The starting design is a 74-residue minibinder against a transposase-like protein, possibly a single domain of it.

Target sequence: MVKEYHTSSSVSILIYHLVWVTKYRNKALDHETRRMLDRKIREILEENSCKAEALTVMPNHVHLEVAMPPWMSVTVLIKKLKGTTARWLFKQKPELREQFYHHHLWSPSYFARTVGNCSEETIKHYVETQWERPYK

Starting design: SLEEMIERIARGGGLKFVSVEDKHGNVVFTVLDSDNNVLLQIFFHRKDPAAPQNLRLAAEELRKIVREVRAAAQ

Structure prediction before any mutation:
């Protein structure tokens, strides 16, 4: 069941299943790189008031179930995840930059599915455990 | 094609399917329920060599959605 979040006087958290793919199938991510990306993705999510409910980095694609606050856009988040991870990974492993033609780690394609709203208890937990606010 | 297959899966599951394409080859598929709630959106470019892989993964996810909708129906 999919529910829209409420704005103004209520708080809701939406759970999305996001999937995106590497640009080139023959440039599969090795085990070390997948572990590095897993950690970095979780870090980026935390910095953006999101939480990974499940995350798997596969050799050629990423599955992410993410809890997002109601003011966050899926489009903004996916672009930030792709851009930040690509720039960061190529800085950490310059040899990979040379292996990816035109320095593209990720395809522009992705899909997003709304999985559901978080329970009232989950929403309260998010609020009480100090979600970082997106403004400075 | 994978695109036609995705449409057939959605419509065969009683869901609505909308495709929008701009003149540059960017495509968005949207799958909706009977109340017009968005269940799935797929973004790709026609010339992206990785799009078929994403479409196959999206088709698998759409089959799960259809099963869930059928299971919830009375």
């Amino acid at each position: 069941m999919v529910k829209e979040y409420h704005t103004s006087s209520s708080v809701s958290i939406l759970i999305y299943h996001l999937v995106w793919v590497t640009k080139y199938r023959n440039k599969a991510l090795d085990h070390e790189t997948r572990r590095m990306l897993d950690r970095k993705i979780r870090e980026i999510l935390e910095e953006n008031s999101c939480k990974a409910e499940a995350l798997t980095v596969m050799p050629n694609h990423v599955h992410l179930e993410v809890a997002m606050p109601p003011w966050m856009s899926v489009t903004v988040l996916i672009k930030k995840l792709k851009g930040t991870t690509a720039r960061w990974l190529f800085k950490q492993k310059p040899e990979l930059r040379e292996q990816f033609y035109h320095h593209h780690l990720w395809s522009p394609s992705y899909f997003a599915r709304t999985v559901g709203n978080c329970s009232e208890e989950t929403i309260k937990h998010y609020v009480e455990t100090q979600w970082e606010r997106p403004y400075k | 094609s994978l695109e036609e297959m995705i449409e057939r899966i959605a419509r065969g599951g009683g869901l609505k399917f909308v495709s929008v394409e701009d003149k540059h080859g960017n495509v968005v598929f949207t799958v909706l329920d009977s109340d017009n709630n968005v269940l799935l959106q797929i973004f790709f470019h026609r010339k992206d060599p990785a799009a078929p892989q994403n479409l196959r993964l999206a088709a698998e996810e759409l089959r799960k959605i259809v099963r869930e909708v059928r299971a919830a129906a009375q």

The binder's third strand pairs with a target strand through backbone hydrogen bonds, from binder Gln41 and Phe43 to target Ala112 and Tyr110. Its second helix lies alongside, stretching from target Lys23 past Phe111 to Arg113. All structures and binding outcomes here are computed, not measured. Each mutant is compared with the reference, the best design so far.

## Mutant 1: Leu40Glu

Q: Is Leu40Glu predicted to bind more tightly or more loosely than the reference?

A: Far more loosely. Leu40, on the binder's third strand, rests against target Phe111 and Arg113, and the mutant has no reliable pose. Glutamate could pair with arginine, but probably covers the phenyl ring poorly.

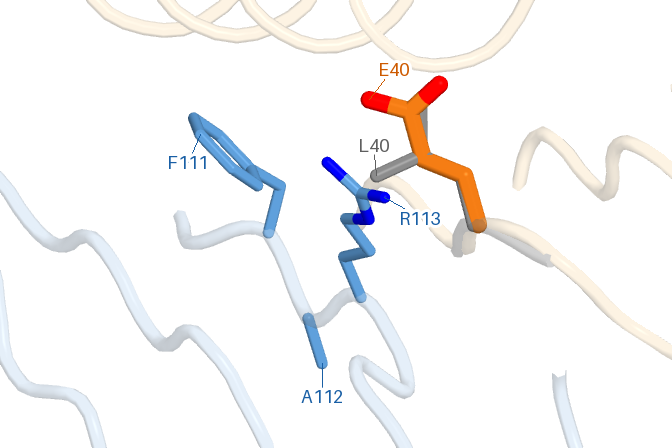
Leu40Glu overlaid on the reference pose near target Phe111, Ala112 and Arg113, with the old side chain gray, the new one orange and target residues blue. Here and below, any dashes link polar atoms that lie close in one sampled model; the text goes by what most predictions agree on, which may be fewer bonds.

## Mutant 2: Glu61Leu

Q: Is Glu61Leu expected to enhance or reduce affinity?

A: To reduce it greatly. Glu61, on the binder's second helix, lies against target Phe111, hydrogen-bonds to His17 and forms a salt bridge with Arg113. Leucine can make neither polar bond, which may be why no dependable pose emerges.

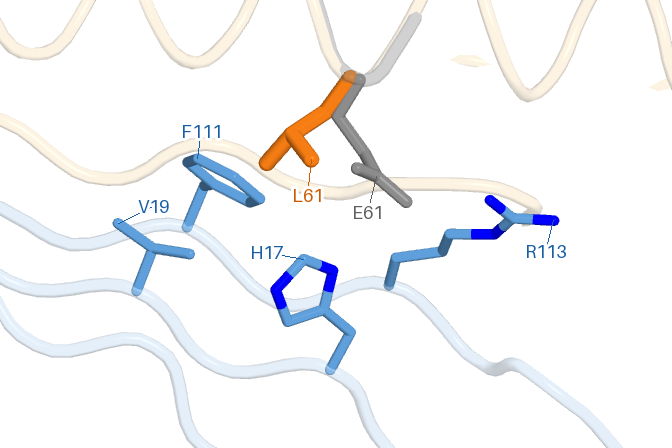
Glu61Leu overlaid on the reference pose near target His17, Val19, Phe111 and Arg113.

## Mutant 3: Glu61Arg

Q: Does Glu61Arg sacrifice predicted binding strength?

A: Yes, heavily. The placement again becomes uncertain. A positive charge replaces the partner of target Arg113, and together with the leucine result this suggests the site needs an acid.

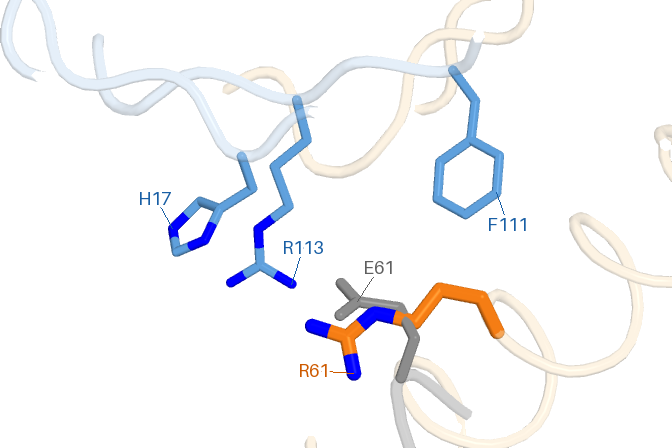
Glu61Arg with target His17, Phe111 and Arg113.

## Mutant 4: Ala50Glu

Q: Does the model have Ala50Glu binding more tightly or more loosely?

A: More loosely. Ala50 begins the binder's second helix and touches target Lys23. Glutamate also reaches target Arg25 and Ser107, but forms no salt bridge. Burying a charge without a partner may cost more than the added contact returns.

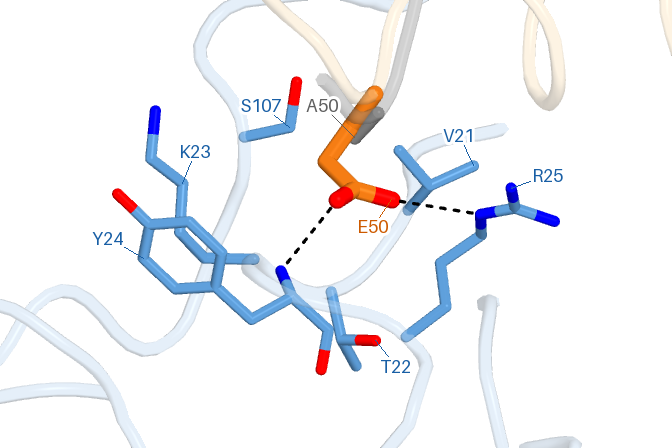
Ala50Glu with target Val21, Thr22, Lys23, Tyr24, Arg25 and Ser107.

## Mutant 5: Glu68Trp

Q: Should we expect Glu68Trp to raise or lower affinity?

A: To lower it sharply. Glu68, late in the binder's second helix, forms a salt bridge with target Arg113. Tryptophan yields no trustworthy pose, plausibly because its ring cannot replace that charge pairing.

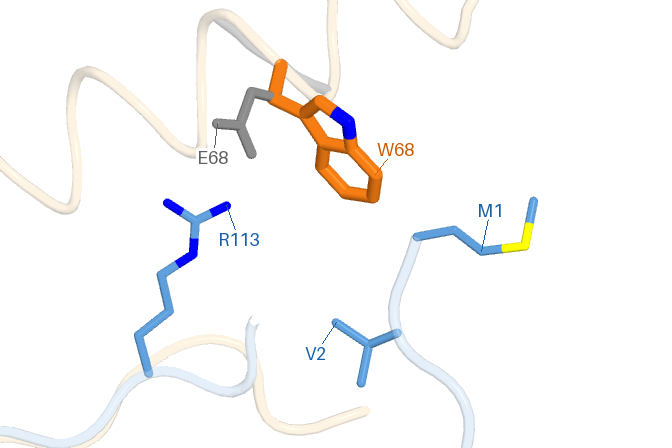
Glu68Trp overlaid on the reference pose near target Met1, Val2 and Arg113.

## Mutant 6: Leu57Val

Q: Does Leu57Val give up modelled binding strength?

A: Yes, a great deal. Leu57, midway along the binder's second helix, leans on target His61, and the mutant finds no secure placement. Valine is also hydrophobic, but may be too short, and it suits helices less well.

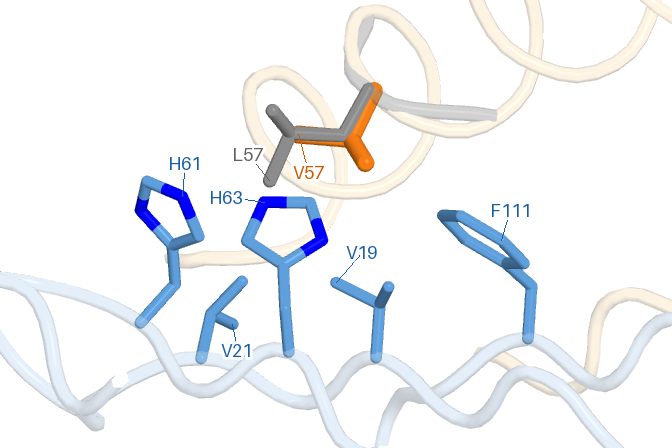
Leu57Val overlaid on the reference pose near target Val19, Val21, His61, His63 and Phe111.

## Mutant 7: Asn54His

Q: Is predicted binding tighter or looser with Asn54His?

A: Much looser. Asn54, on the binder's second helix, nestles against target Val21, Ser109 and Tyr110. Histidine leaves the pose unresolved, perhaps because a rigid ring fits this space badly.

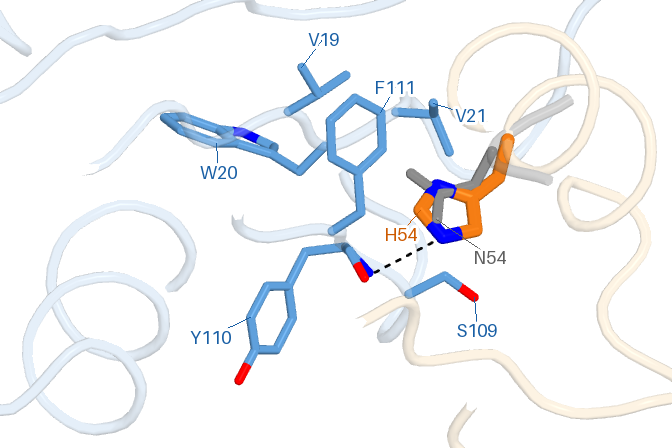
Asn54His with target Val19, Trp20, Val21, Ser109, Tyr110 and Phe111.

## Mutant 8: Glu68Lys

Q: Is Glu68Lys expected to be affinity-enhancing or affinity-reducing?

A: Strongly reducing. Lysine puts a like charge where glutamate paired with target Arg113, and no reliable pose results. Both replacements here remove the salt bridge, making that the likely cause.

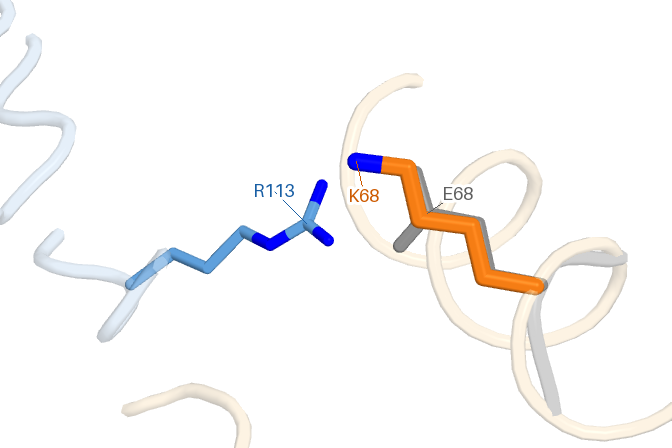
Glu68Lys overlaid on the reference pose near target Arg113.

## Mutant 9: Leu40Tyr

Q: Does Leu40Tyr cost binding strength in the prediction?

A: Yes, severely. Leucine's fit against target Phe111 and Arg113 gives way to an uncertain pose. Since glutamate fares similarly, the site seems to prefer a moderately sized, wholly nonpolar side chain.

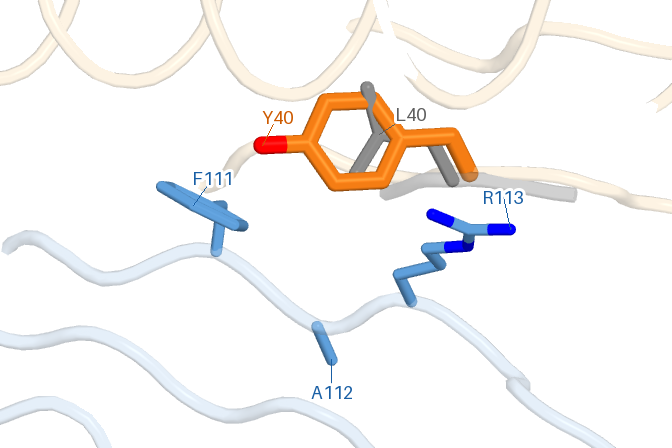
Leu40Tyr overlaid on the reference pose near target Phe111, Ala112 and Arg113.

## Mutant 10: Asn54Trp

Q: Is Asn54Trp computed to hold the target more tightly or more loosely?

A: Far more loosely. As with histidine, the model cannot place the binder with confidence. A still larger ring probably crowds the space asparagine fills beside target Val21, Ser109 and Tyr110.

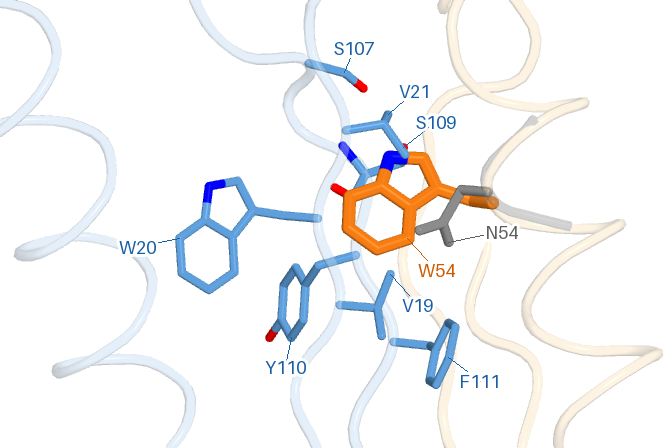
Asn54Trp overlaid on the reference pose near target Val19, Trp20, Val21, Ser107, Ser109, Tyr110 and Phe111.

## Mutant 11: Gln53Arg

Q: Is Gln53Arg expected to enhance or reduce affinity?

A: To enhance it. Gln53, early in the binder's second helix, lies against target Val21 and Arg25. Arginine keeps that packing and adds hydrogen bonds to the backbone of target Thr22, Lys23 and Asn60. These apparently outweigh the like charge of nearby Arg25. This mutant becomes the reference.

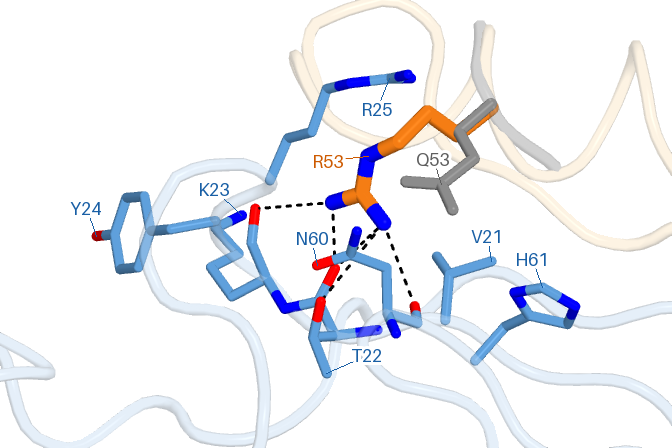
Gln53Arg with target Val21, Thr22, Lys23, Tyr24, Arg25, Asn60 and His61.

## Mutant 12: Leu57Ser

Q: Does Leu57Ser sacrifice predicted strength?

A: Yes, a large amount. Small, polar serine replaces the leucine resting on target His61, and no convincing pose remains. Taken with valine, this suggests that leucine's nonpolar reach matters.

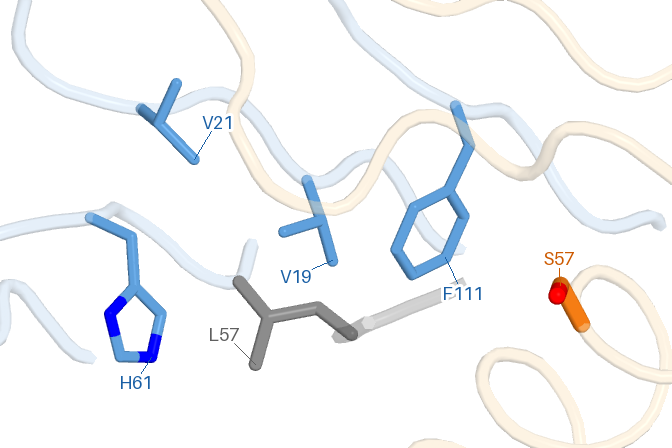
Leu57Ser overlaid on the reference pose near target Val19, Val21, His61 and Phe111.

## Mutant 13: Asn54Ile

Q: Is Asn54Ile predicted to bind more tightly or more loosely?

A: More tightly. In the reference, binder Asn54 hydrogen-bonds to the backbone of target Val19. Isoleucine gives up that bond and the Val21 contact, keeps target Ser109 and Tyr110, and packs against Val19 and Phe111. A compact hydrophobe seems to fit where rings do not.

Nearby, binder Asp48 gains a hydrogen bond to target Ser109, and binder Pro49 takes over from Ala50 against target Lys23. The edit is carried forward with Gln53Arg.

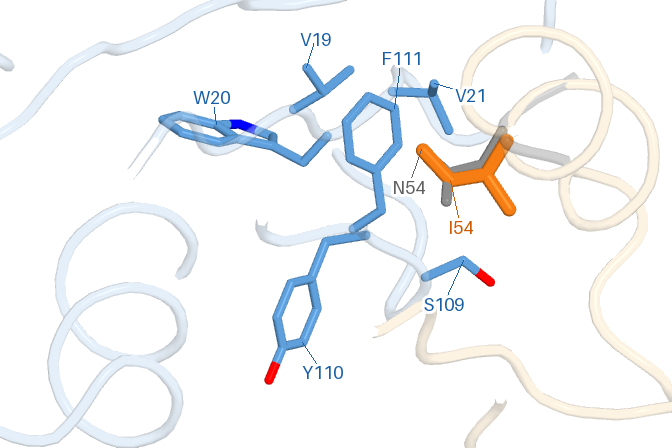
Asn54Ile, with the old binder overlaid on the new pose, near target Val19, Trp20, Val21, Ser109, Tyr110 and Phe111.

## Mutant 14: Arg11Lys

Q: Should we expect Arg11Lys to raise or lower affinity?

A: Neither; it is predicted to bind about as well. This position on the binder's first helix has no lasting target contact with either residue, and the charge is conserved. Binder Pro49 picks up target Tyr24, but the reference stays unchanged.

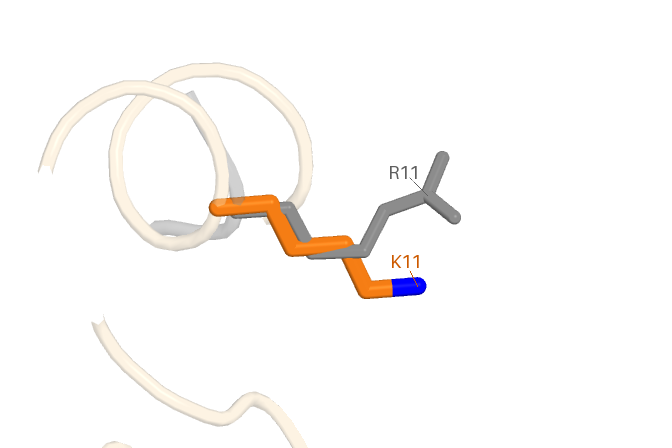
Arg11Lys, with no target residue near enough to draw.

## Mutant 15: Ala50Glu

Q: On the current reference, does Ala50Glu sacrifice modelled strength?

A: Yes. Binder Ala50 now only grazes the target. Glutamate presses against target Lys23, Tyr24 and Ser107 and hydrogen-bonds to the backbone of Tyr24 and Arg25. However, binder Pro49 loses target Lys23, while binder Arg53 loses its Lys23 backbone bond and Arg25 packing. In both backgrounds, glutamate's new contacts seem to cost more than they bring.

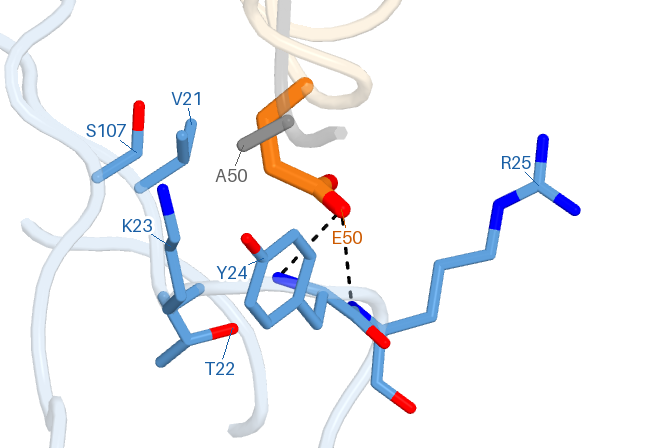
Ala50Glu with target Val21, Thr22, Lys23, Tyr24, Arg25 and Ser107.

## Mutant 16: Val28Arg

Q: Is predicted binding tighter or looser with Val28Arg?

A: Tighter. Neither residue at this position on the binder's second strand makes sustained target contact. Binder Pro49 gains target Tyr24, but it does so with Arg11Lys too, so the contacts do not explain the improvement. This mutant becomes the reference.

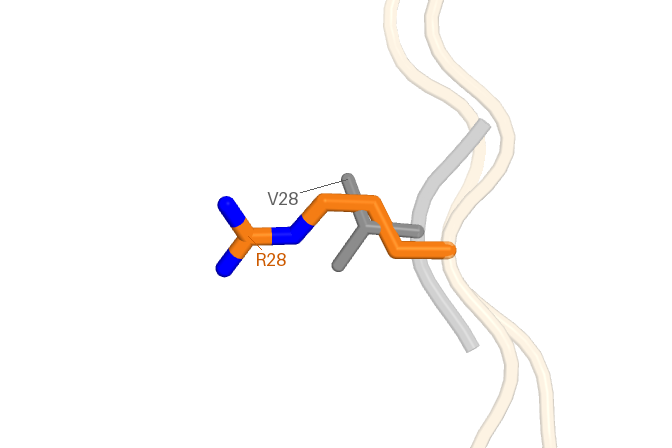
Val28Arg, with no target residue near enough to draw.

## Mutant 17: Ala58Ile

Q: Is Ala58Ile expected to be affinity-enhancing or affinity-reducing?

A: Strongly reducing. Both residues touch target Phe111 from the binder's second helix. With isoleucine, however, binder Ile42 loses target Phe111, binder Ile54 loses target Val19, and binder Arg53 loses a hydrogen bond to target Thr22. The extra bulk probably wedges the surfaces apart.

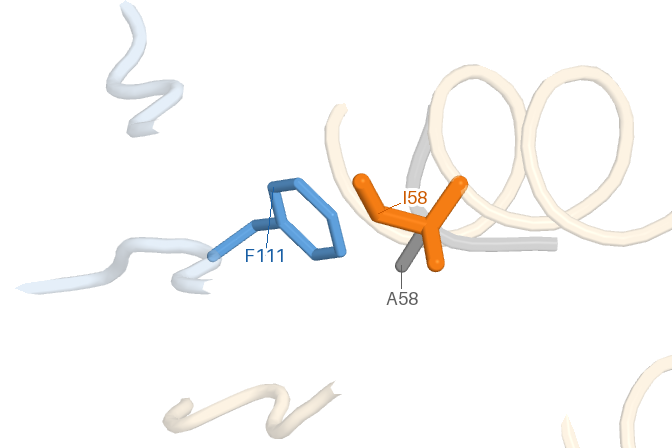
Ala58Ile with target Phe111.

## What this target wants

The best design carries Val28Arg, Gln53Arg and Asn54Ile, and is predicted to bind far better than the start.

Final design: SLEEMIERIARGGGLKFVSVEDKHGNVRFTVLDSDNNVLLQIFFHRKDPAAPRILRLAAEELRKIVREVRAAAQ

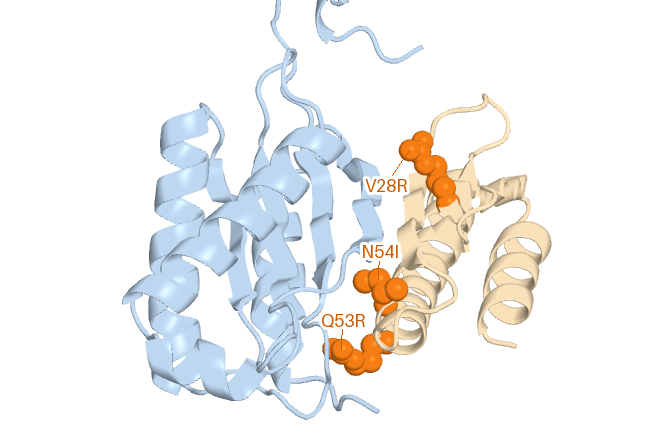
The final complex, with the target pale blue, the binder pale orange and side chains that differ from the start as orange spheres.

The predictions favor a binder strand paired with the target's backbone from Tyr110 to Thr114, beside a closely fitted nonpolar core. Binder Leu40, Ile42, Ile54 and Ala58 surround target Phe111, while binder Leu57 covers target His61. Size appears to matter as much as hydrophobicity: avoid glutamate or tyrosine at binder position 40, rings at 54, shorter side chains at 57 and extra bulk at 58.

Around that core, the predictions favor acids at binder positions 61 and 68, both paired with target Arg113; the neutral and positive replacements tried fare far worse. At the other end, they favor binder Arg53 bonding to the target's loop backbone, and alanine over glutamate at position 50. Binder Asp48 pairs with target Lys23 there, though it is never varied. Binder Arg28 is also favored, for reasons the interface does not reveal.